The target is a bacterial protein annotated as rod shape-determining protein RodA, and the sequence used may cover just one domain. The binding site is made mostly of loops, with a few strand residues alongside.

Target sequence: MVETESTSLREASADGARSFIVSPADGATVSGPFQVVFGLEGMDVSPAGEAKEFAGHHHLLIDVEEMPNFEMPIPADDNHRHFGAAQTETMLELAPGTHTLQLLLGNYIHVPHNPAVYSEKITITVTE

Starting design, a 68-residue minibinder: QRARAFGAFDDENEEAMLREYLRILAILRRKRRQSRSQGRRRLVEAYLSFLRATYGAFFERALRRRLR

Modelled complex:
């Protein structure tokens, strides 16, 4: 029997890993630049480019309706912001209206873990 | 004193993001050379293509601006 090499670059997540948005709360109203605080339990926040077991860095999905393909690197654009220096918070400024926020953890090469570690999607209202 | 969006593509983040991008490209190139199956090599090449399509043109323009 020939052993085959894995065709996925996803790394295992830790049992009990939990991602969540600490602030703002789901349903919050915010204005101007506002802070988003990222939570992670059961895994370590570590920089992109540095391989580490049970570790990753946050990607913030802004107004993203469908999760990206978990077999590919998470996109990087205005709606998919990654925090490759192991940041656990950011300041955002968004246009007035309703927006959704969600976290998705990426490994050292920006690929989601398996199972994927992501937060609930929250909805906020931004006022002028 | 001004609040700024972190993680966004802007001039203040560009150098750090460029270094990260180049580091990850090097990692993926090594994984491609070390892969034993065509399936694995094709996956890694797809990742390389995806990263270049997503990041490469942005960083080429950013580098030109910095060198002017």
């Amino acid at each position: 029997m020939v052993e085959t090499e894995s065709t996925s670059l996803r790394e295992a997540s830790a049992d009990g890993a939990r991602s969540f948005i600490v602030s703002p709360a789901d349903g919050a109203t915010v204005s101007g630049p506002f802070q988003v605080v990222f939570g992670l339990e059961g895994m370590d926040v570590s920089p992109a480019g540095e391989a580490k077991e049970f570790a990753g860095h946050h990607h913030l999905l802004i107004d993203v309706e469908e999760m990206p393909n978990f077999e590919m690197p998470i996109p990087a654009d205005d709606n998919h912001r990654h925090f490759g220096a192991a940041q656990t918070e950011t300041m955002l400024e968004l246009a007035p209206g309703t927006h959704t926020l969600q976290l998705l953890l990426g490994n050292y090469i920006h690929v989601p873990h398996n199972p994927a570690v992501y937060s609930e999607k929250i909805t906020i209202t931004v006022t002028e | 004193q001004r609040a700024r969006a972190f993680g966004a593509f802007d001039d203040e983040n560009e150098e750090a993001m460029l270094r990260e991008y180049l580091r990850i490209l090097a990692i993926l190139r090594r994984k491609r050379r070390q892969s034993r199956s065509q399936g694995r090599r094709r996956l890694v090449e797809a990742y390389l293509s995806f990263l270049r399509a997503t990041y490469g043109a942005f960083f080429e323009r950013a580098l030109r601006r910095r060198l002017r």

All structures and outcomes here are computed, and none has been tested in the laboratory. Each step changes the working design, meaning the best so far, and is compared with it. Changed residues always belong to the binder, and target residues are marked as such.

## Step 1: positions 20 and 55

Glu20, in helix 1, contacts target Ala48 and hydrogen-bonds to target His82 and His110. Tyr55, in helix 2, rests on target Ala76. What do Glu20Asp and Tyr55Leu do?

Prediction: The variant scores below the working design. Asp20 keeps Ala48 but appears too short to reach the histidines, and Leu55 has no steady contact. Either loss could be responsible.

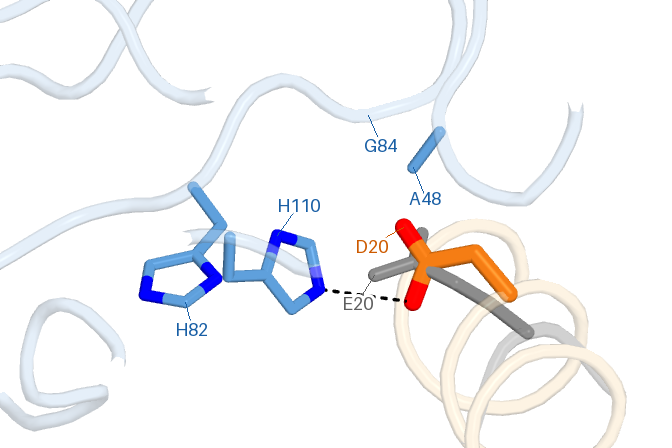
Glu20Asp near target Ala48, His82 and His110, with the old side chain gray, the new one orange and target residues blue. Each close-up shows one of several predicted models, with close polar atoms joined by dashes; the text goes by what most predictions agree on, which may be fewer bonds.

## Step 2: positions 51 and 54

In helix 2, Leu51 lies against target Pro73 and Thr54 against target Ala76. How do Leu51Asn and Thr54Gln fare?

Prediction: The pair outperforms in silico and joins the working design. Asn51 lets go of the target, while Gln54 lies on target Pro75 and hydrogen-bonds to the Ala76 backbone. Glutamine's longer reach may explain the gain, though neither change is tried alone.

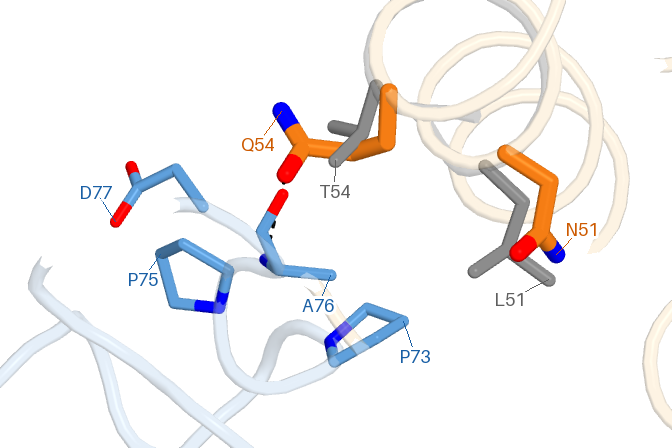
Thr54Gln and Leu51Asn beside target Pro73, Pro75 and Ala76.

## Step 3: positions 46 and 54

Ala46, in helix 2, grazes target Met72, and Gln54 holds target Pro75 and Ala76. What follows from Ala46Leu and Gln54Arg?

Prediction: The pair is predicted to be neutral and is not kept. Leu46 remains peripheral. In a shifted pose, Arg54 hydrogen-bonds to target His110 and the target Ile74 backbone. Binder Tyr55 also bonds to His110 while binder Glu20 stops doing so, so gains and losses may cancel.

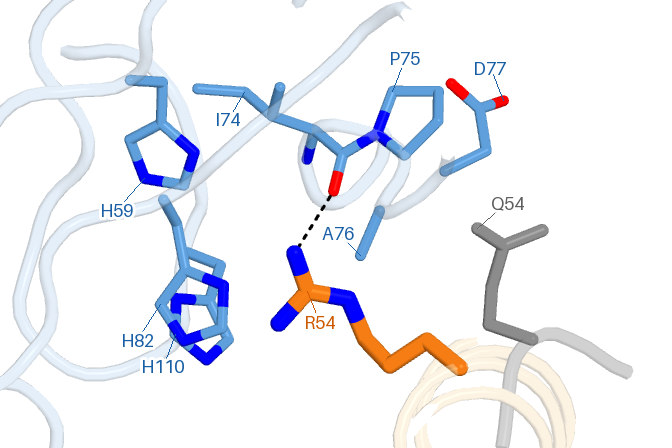
Gln54Arg near target Ile74, Ala76 and His110.

## Step 4: positions 2 and 40

Loop residue Arg2 touches target Met91. Arg40, in helix 2, contacts target Thr7 and Leu9 and hydrogen-bonds to the target backbone from Ser6 to Ser8. What about Arg2His and Arg40Trp?

Prediction: This is a much poorer predicted binder. His2 loses contact, and Trp40 lies against target Glu5, Ser6 and Leu9 without the backbone bonds. Bulk probably cannot replace arginine's hydrogen-bond donors.

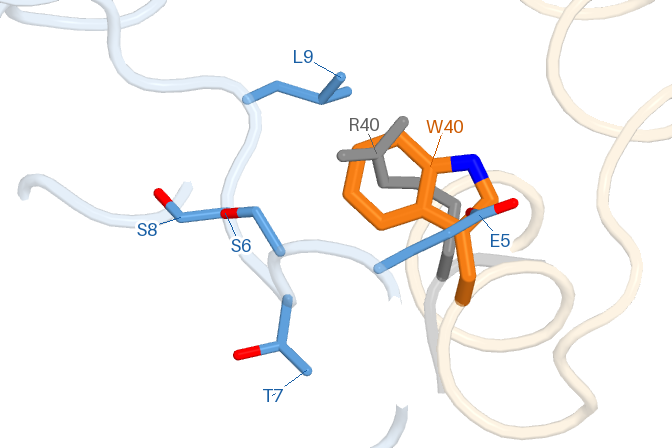
Arg40Trp beside target residues Glu5 to Leu9.

## Step 5: positions 23 and 50

Arg23, in helix 1, touches target Gly49 and forms a salt bridge with target Glu50. Phe50, in helix 2, covers target Met72 to Pro75. How does exchanging their types, Arg23Phe and Phe50Arg, turn out?

Prediction: The variant underperforms in silico. Phe23 keeps Gly49 but cannot form the salt bridge. Arg50 touches Met72 and bonds to the target Pro73 backbone, yet covers less of a nonpolar stretch that probably disfavors charge.

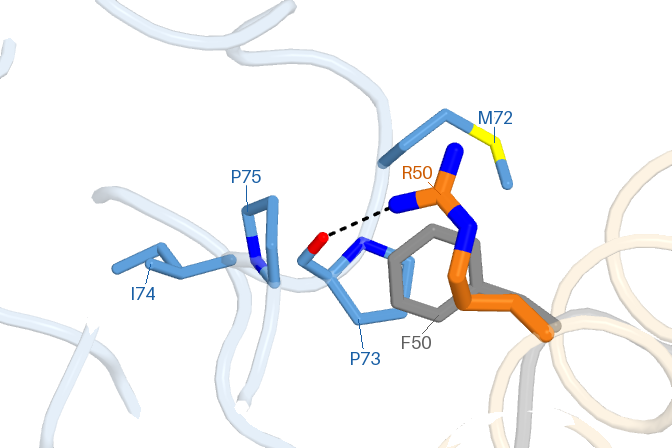
Phe50Arg against target residues Met72 to Pro75.

## Step 6: positions 24 and 28

In helix 1, Ile24 sits on target Ile109 and His110, while Leu28 brushes Ile109. What comes of Ile24Val and Leu28Phe?

Prediction: The design is predicted to bind far more weakly. Val24 keeps both partners, and Phe28 presses on target Leu9 and Ile109. Binder Arg40 loses its bond to target Ser6, so the ring may crowd that region despite adding contact.

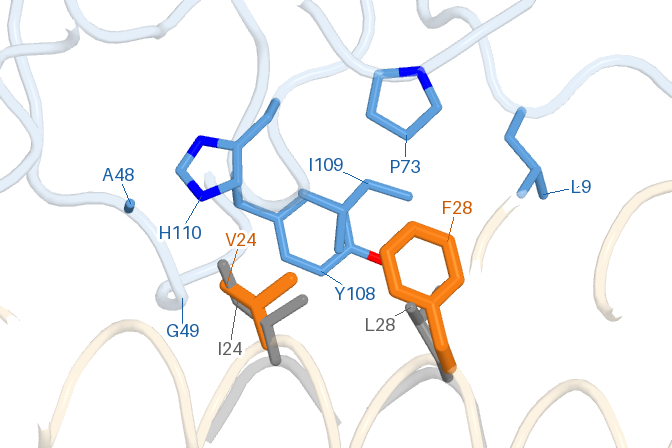
Ile24Val and Leu28Phe near target Leu9, Ile109 and His110.

## Step 7: positions 6 and 23

Loop residue Phe6 leans on target His82, and their backbones hydrogen-bond. Arg23 pairs with target Glu50. What is the effect of Phe6Val and Arg23Tyr?

Prediction: The pair is predicted to be deleterious. The pose shifts, Val6 only skims target Phe83, Thr90 and Met91, and Tyr23 has no lasting contact. Losing either the His82 contact or the salt bridge could account for it.

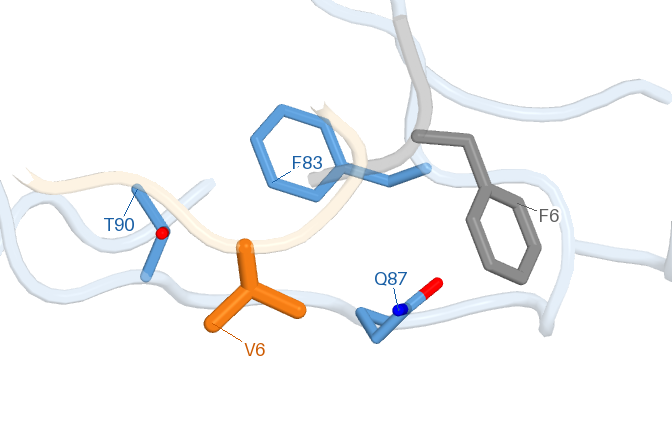
Phe6Val near target Phe83, Gln87 and Thr90, with the old binder laid onto the new pose.

## Step 8: positions 8 and 40

Loop residue Ala8 is just within reach of target Asp78, and Arg40 grips the target backbone from Ser6 to Ser8. Where do Ala8Lys and Arg40Gln lead?

Prediction: The result scores below the working design. In a shifted pose, Lys8 bonds to the target Ala76 backbone, but Gln40 only grazes target Ser6 and Leu9. The new bond apparently fails to repay those lost.

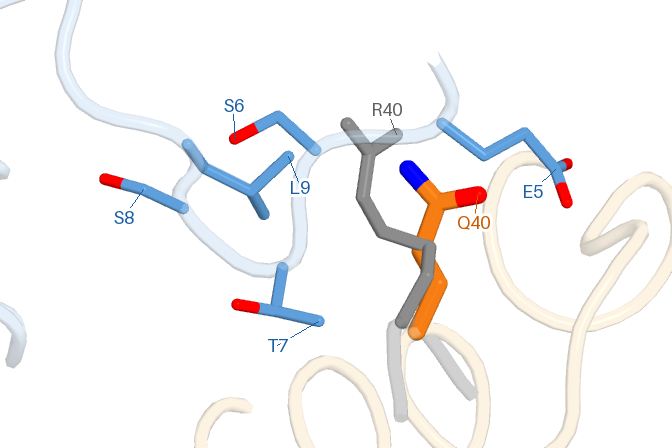
Arg40Gln beside target residues Glu5 to Leu9.

## Step 9: positions 24 and 40

Ile24 contacts target Ile109 and His110, and Arg40 holds target Ser6 to Leu9. What happens with Ile24Leu and Arg40Gln?

Prediction: The variant underperforms by a wide margin in silico. The pose moves, leaving Leu24 with only Ile109 and Gln40 with only Leu9. Loosening both helices together may explain the size of the drop.

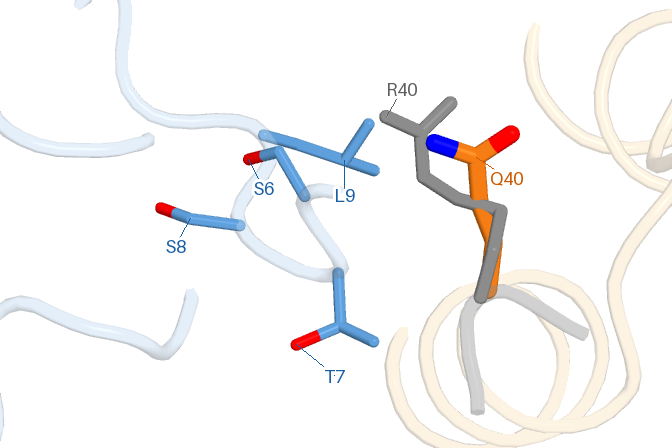
Arg40Gln beside target residues Ser6 to Leu9.

## Step 10: positions 1 and 28

Gln1, at the binder's tip, lightly touches target Glu89, as Leu28 does target Ile109. What do Gln1Glu and Leu28Glu bring?

Prediction: The variant scores far below the working design and cannot be placed on the target with confidence, so there are no contacts to interpret. Negative charge beside an acidic or a nonpolar target residue is a possible cause.

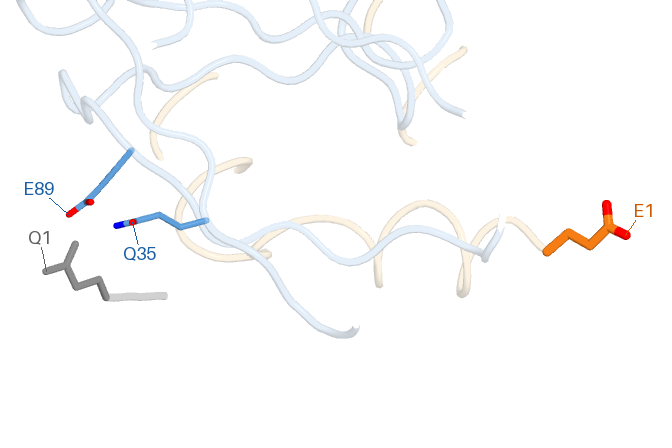
Gln1Glu near target Gln35 and Glu89, with the variant laid onto the earlier design's pose.

## Step 11: positions 44 and 50

Val44, in helix 2, brushes target Leu9, and Phe50 spans target Met72 to Pro75. How do Val44Ala and Phe50Tyr compare?

Prediction: The pair is predicted to be strongly deleterious. Ala44 loses contact. Tyr50 keeps Met72 and target Pro73, bonding to the latter's backbone, but leaves target Ile74 and Pro75. Its hydroxyl may suit this surface poorly, though the smaller residue at 44 could also contribute.

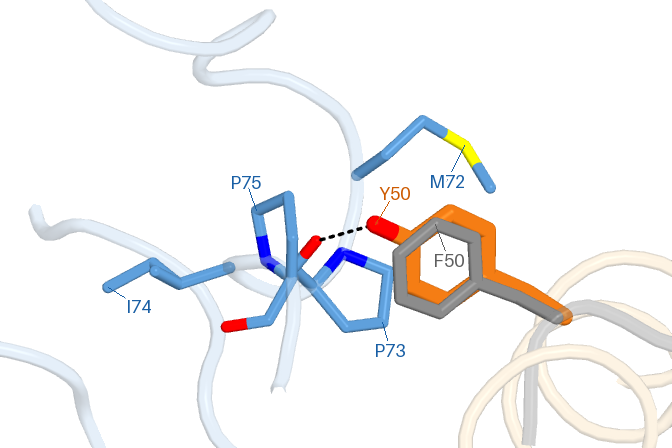
Phe50Tyr against target residues Met72 to Pro75.

## Step 12: positions 7 and 31

Loop residue Gly7 skims target Ala76 to Asp78 and His80. Lys31, in helix 1, touches target Leu9 and hydrogen-bonds to target Tyr108. What results from Gly7Glu and Lys31Leu?

Prediction: The variant scores level with the working design, which stays. Glu7 has no steady contact, Leu31 keeps Leu9, and binder Leu28 settles onto target Ile109. The Tyr108 bond seems dispensable or offset by packing.

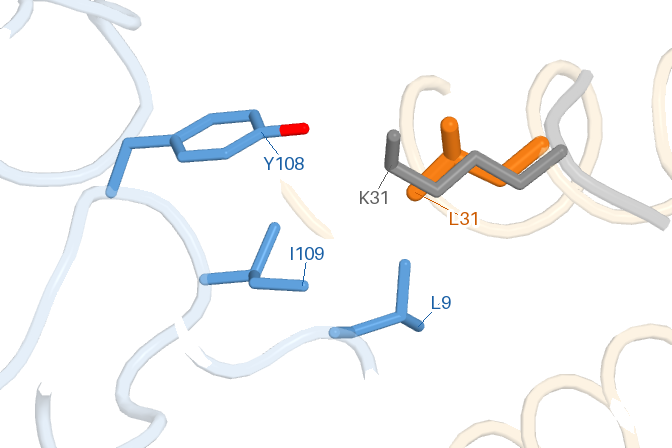
Lys31Leu near target Leu9, Tyr108 and Ile109.

## Step 13: positions 7 and 50

Gly7 lies loosely near target Ala76, and Phe50 covers target Met72 to Pro75. What about Gly7Glu with Phe50Ala?

Prediction: This is a poorer predicted binder. Glu7 again makes no steady contact, Ala50 hardly reaches Met72, and binder Gln54 loses its bond to Ala76. Since Gly7Glu was tolerated in step 12, lost packing at 50 is the likelier cause.

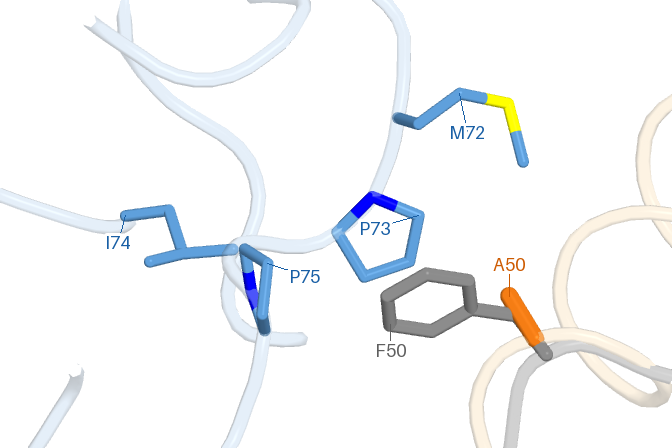
Phe50Ala beside target residues Met72 to Pro75.

## Step 14: positions 37 and 40

Ser37, in the loop between the helices, grazes target Glu5 and Thr7, while Arg40 bonds to the neighboring target backbone. How do Ser37Tyr and Arg40Ser perform?

Prediction: The design is predicted to bind much more weakly. Tyr37 finds target Thr4, but Ser40 makes only glancing contacts. Serine is presumably too short to reproduce arginine's bonds.

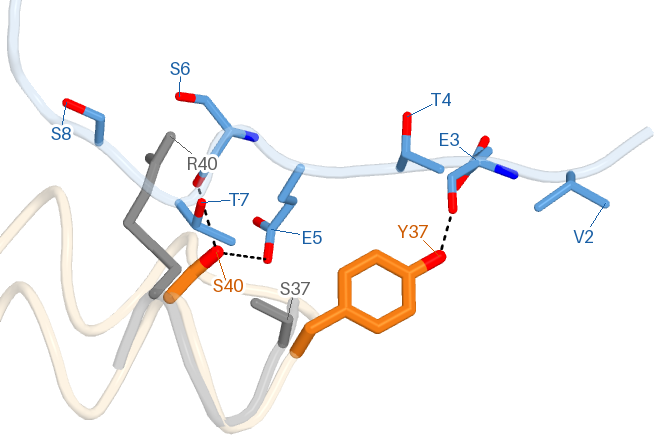
Arg40Ser and Ser37Tyr along target residues Val2 to Ser8.

## Step 15: positions 43 and 47

In helix 2, Leu43 touches target Ser8 and Leu9. Tyr47 contacts target Leu9, Glu71 to Pro73, Ile109 and Val111, and bonds to the Glu71 backbone. What do Leu43Arg and Tyr47Val do?

Prediction: The variant is a better predicted binder and becomes the working design. Arg43 lies along target Thr7 and Leu9 and forms a salt bridge with Glu71. Val47 keeps Leu9, Met72 and Pro73, while binder Leu28 and Val44 close onto target Ile109 and Leu9, respectively. The charge pairing, a snugger fit or both may be responsible.

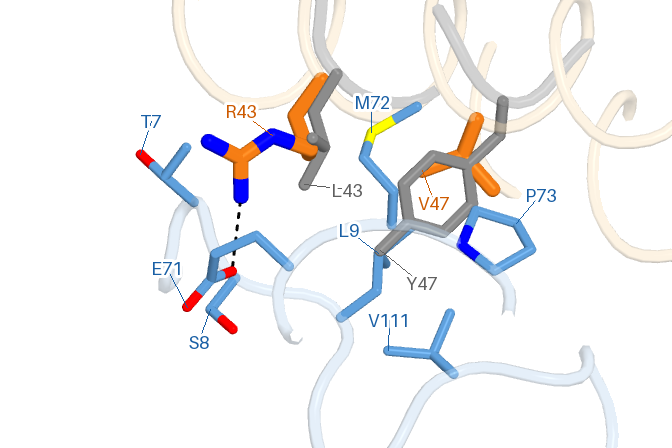
Tyr47Val and Leu43Arg near target Leu9, Glu71, Met72 and Pro73.

## Step 16: positions 3 and 55

Loop residue Ala3 has no steady contact. Tyr55 now touches target Ala76, His82 and His110 and hydrogen-bonds to the target Ile74 backbone. What follows from Ala3Val and Tyr55Leu?

Prediction: The pair underperforms in silico. The pose shifts, Val3 merely brushes target Asp78, Glu93 and Leu94, and Leu55 disengages, as in step 1. Tyrosine's reach and hydroxyl probably both matter.

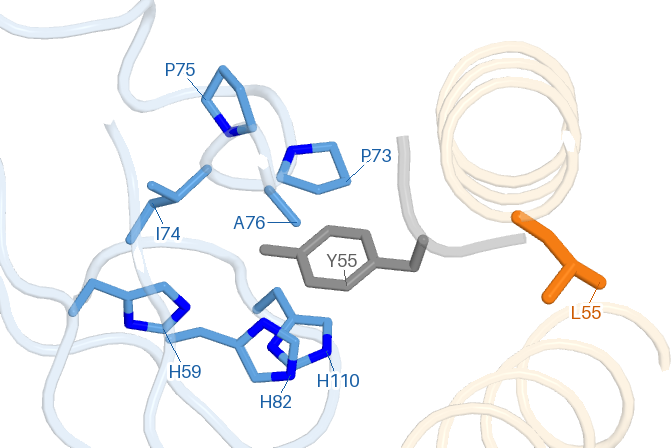
Tyr55Leu near target Ile74, Ala76, His82 and His110.

## Step 17: positions 7 and 24

Gly7 now grazes target Arg81, and Ile24 contacts target Gly49, Ile109 and His110. How do Gly7Glu and Ile24Val turn out?

Prediction: The changes are predicted to be neutral and are set aside. Glu7 has no lasting contact, and Val24 gives up only Gly49. Valine seems adequate, which points to Leu28Phe as the problem in step 6, although the working design has since changed.

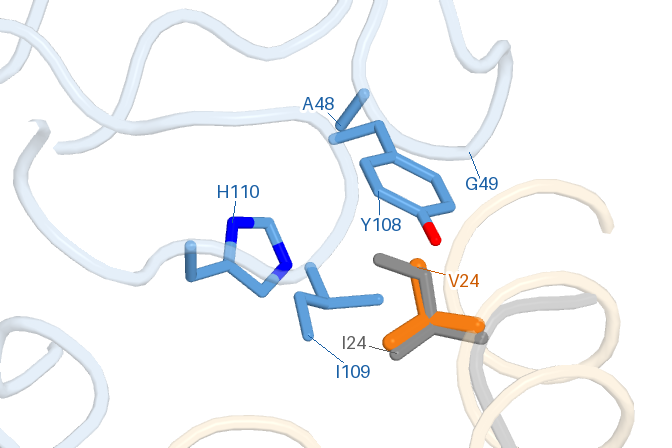
Ile24Val near target Gly49, Ile109 and His110.

## Step 18: positions 8 and 50

Ala8 now rests on target Ala76, and Phe50 on target Met72, Pro73 and Pro75. What is the effect of Ala8Leu and Phe50Val?

Prediction: The variant scores about the same, so the working design stands. Leu8 loses contact, while Val50 keeps Met72 and Pro73. A medium-sized nonpolar side chain may be enough here.

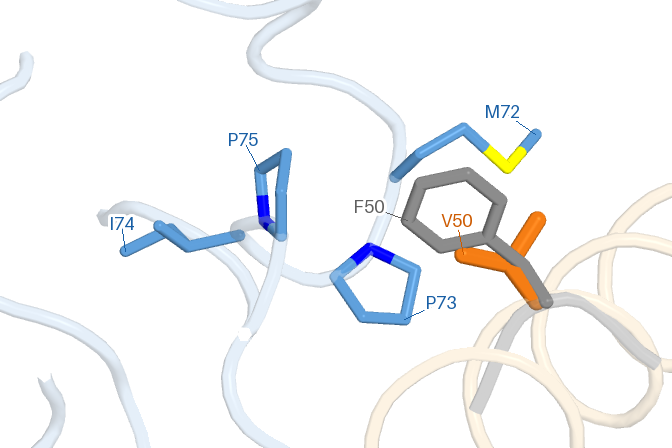
Phe50Val against target residues Met72 to Pro75.

## Step 19: positions 40 and 50

Arg40 hydrogen-bonds to the backbone of target Ser6 and Ser8, and Phe50 covers target Met72, Pro73 and Pro75. Where do Arg40Lys and Phe50Tyr lead?

Prediction: The design is predicted to bind more weakly. Lys40 keeps the Ser6 bond but not the Ser8 bond, Tyr50 loses Pro75, and binder Tyr55 loses its bond to target Ile74. Positive charge alone may not replace arginine's branched tip, though tyrosine could share the blame.

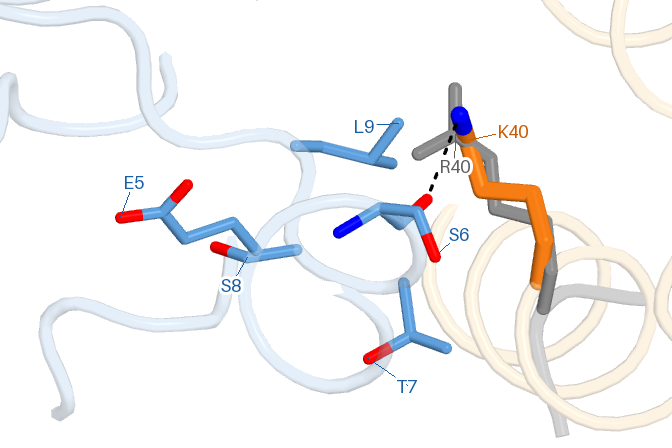
Arg40Lys beside target residues Glu5 to Leu9.

## The final design

The best design comes from step 15 and carries Leu43Arg, Tyr47Val, Leu51Asn and Thr54Gln. It scores far above the start, and its interface is predicted with confidence.

Final sequence: QRARAFGAFDDENEEAMLREYLRILAILRRKRRQSRSQGRRRRVEAVLSFNRAQYGAFFERALRRRLR

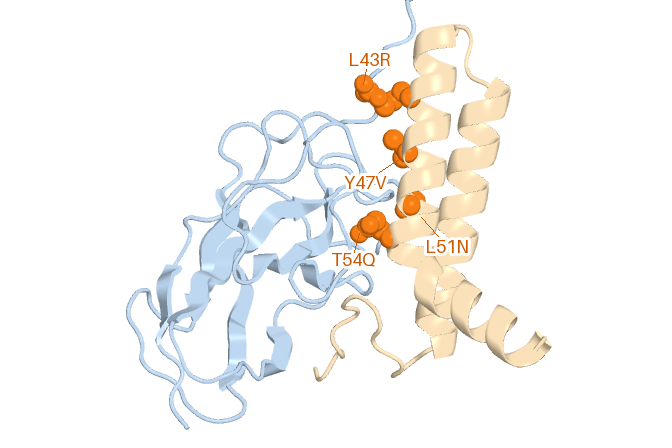
The whole final complex, with the target pale blue, the binder pale orange and side chains that differ from the start as orange spheres.

## What this target wants

Because changes came in pairs, preferences at single positions are inferences. Along the target's N-terminal loop, the predictions favor binder Arg40, whose long side chain donates hydrogen bonds to the backbone. Every variant replacing it scores lower, even with lysine. They also favor binder Arg43, paired with target Glu71, together with a compact Val47 on target Leu9, Met72 and Pro73.

Over target Met72 to Pro75, the predictions favor a nonpolar residue at binder position 50, phenylalanine or valine, and disfavor variants with alanine, arginine or tyrosine. Nearby, the exposed target backbone suits hydrogen-bond donors with reach: binder Gln54, which arrived with Asn51, and binder Tyr55.

On helix 1, they favor Glu20 reaching target His82 and His110, Arg23 near target Gly49 and Glu50, isoleucine or valine at 24, and Leu28 against target Ile109. Binder positions 7 and 31 appear more forgiving. The things to avoid are shortening the polar side chains at 20 and 40, putting leucine at 55, and placing a ring or a negative charge at 28.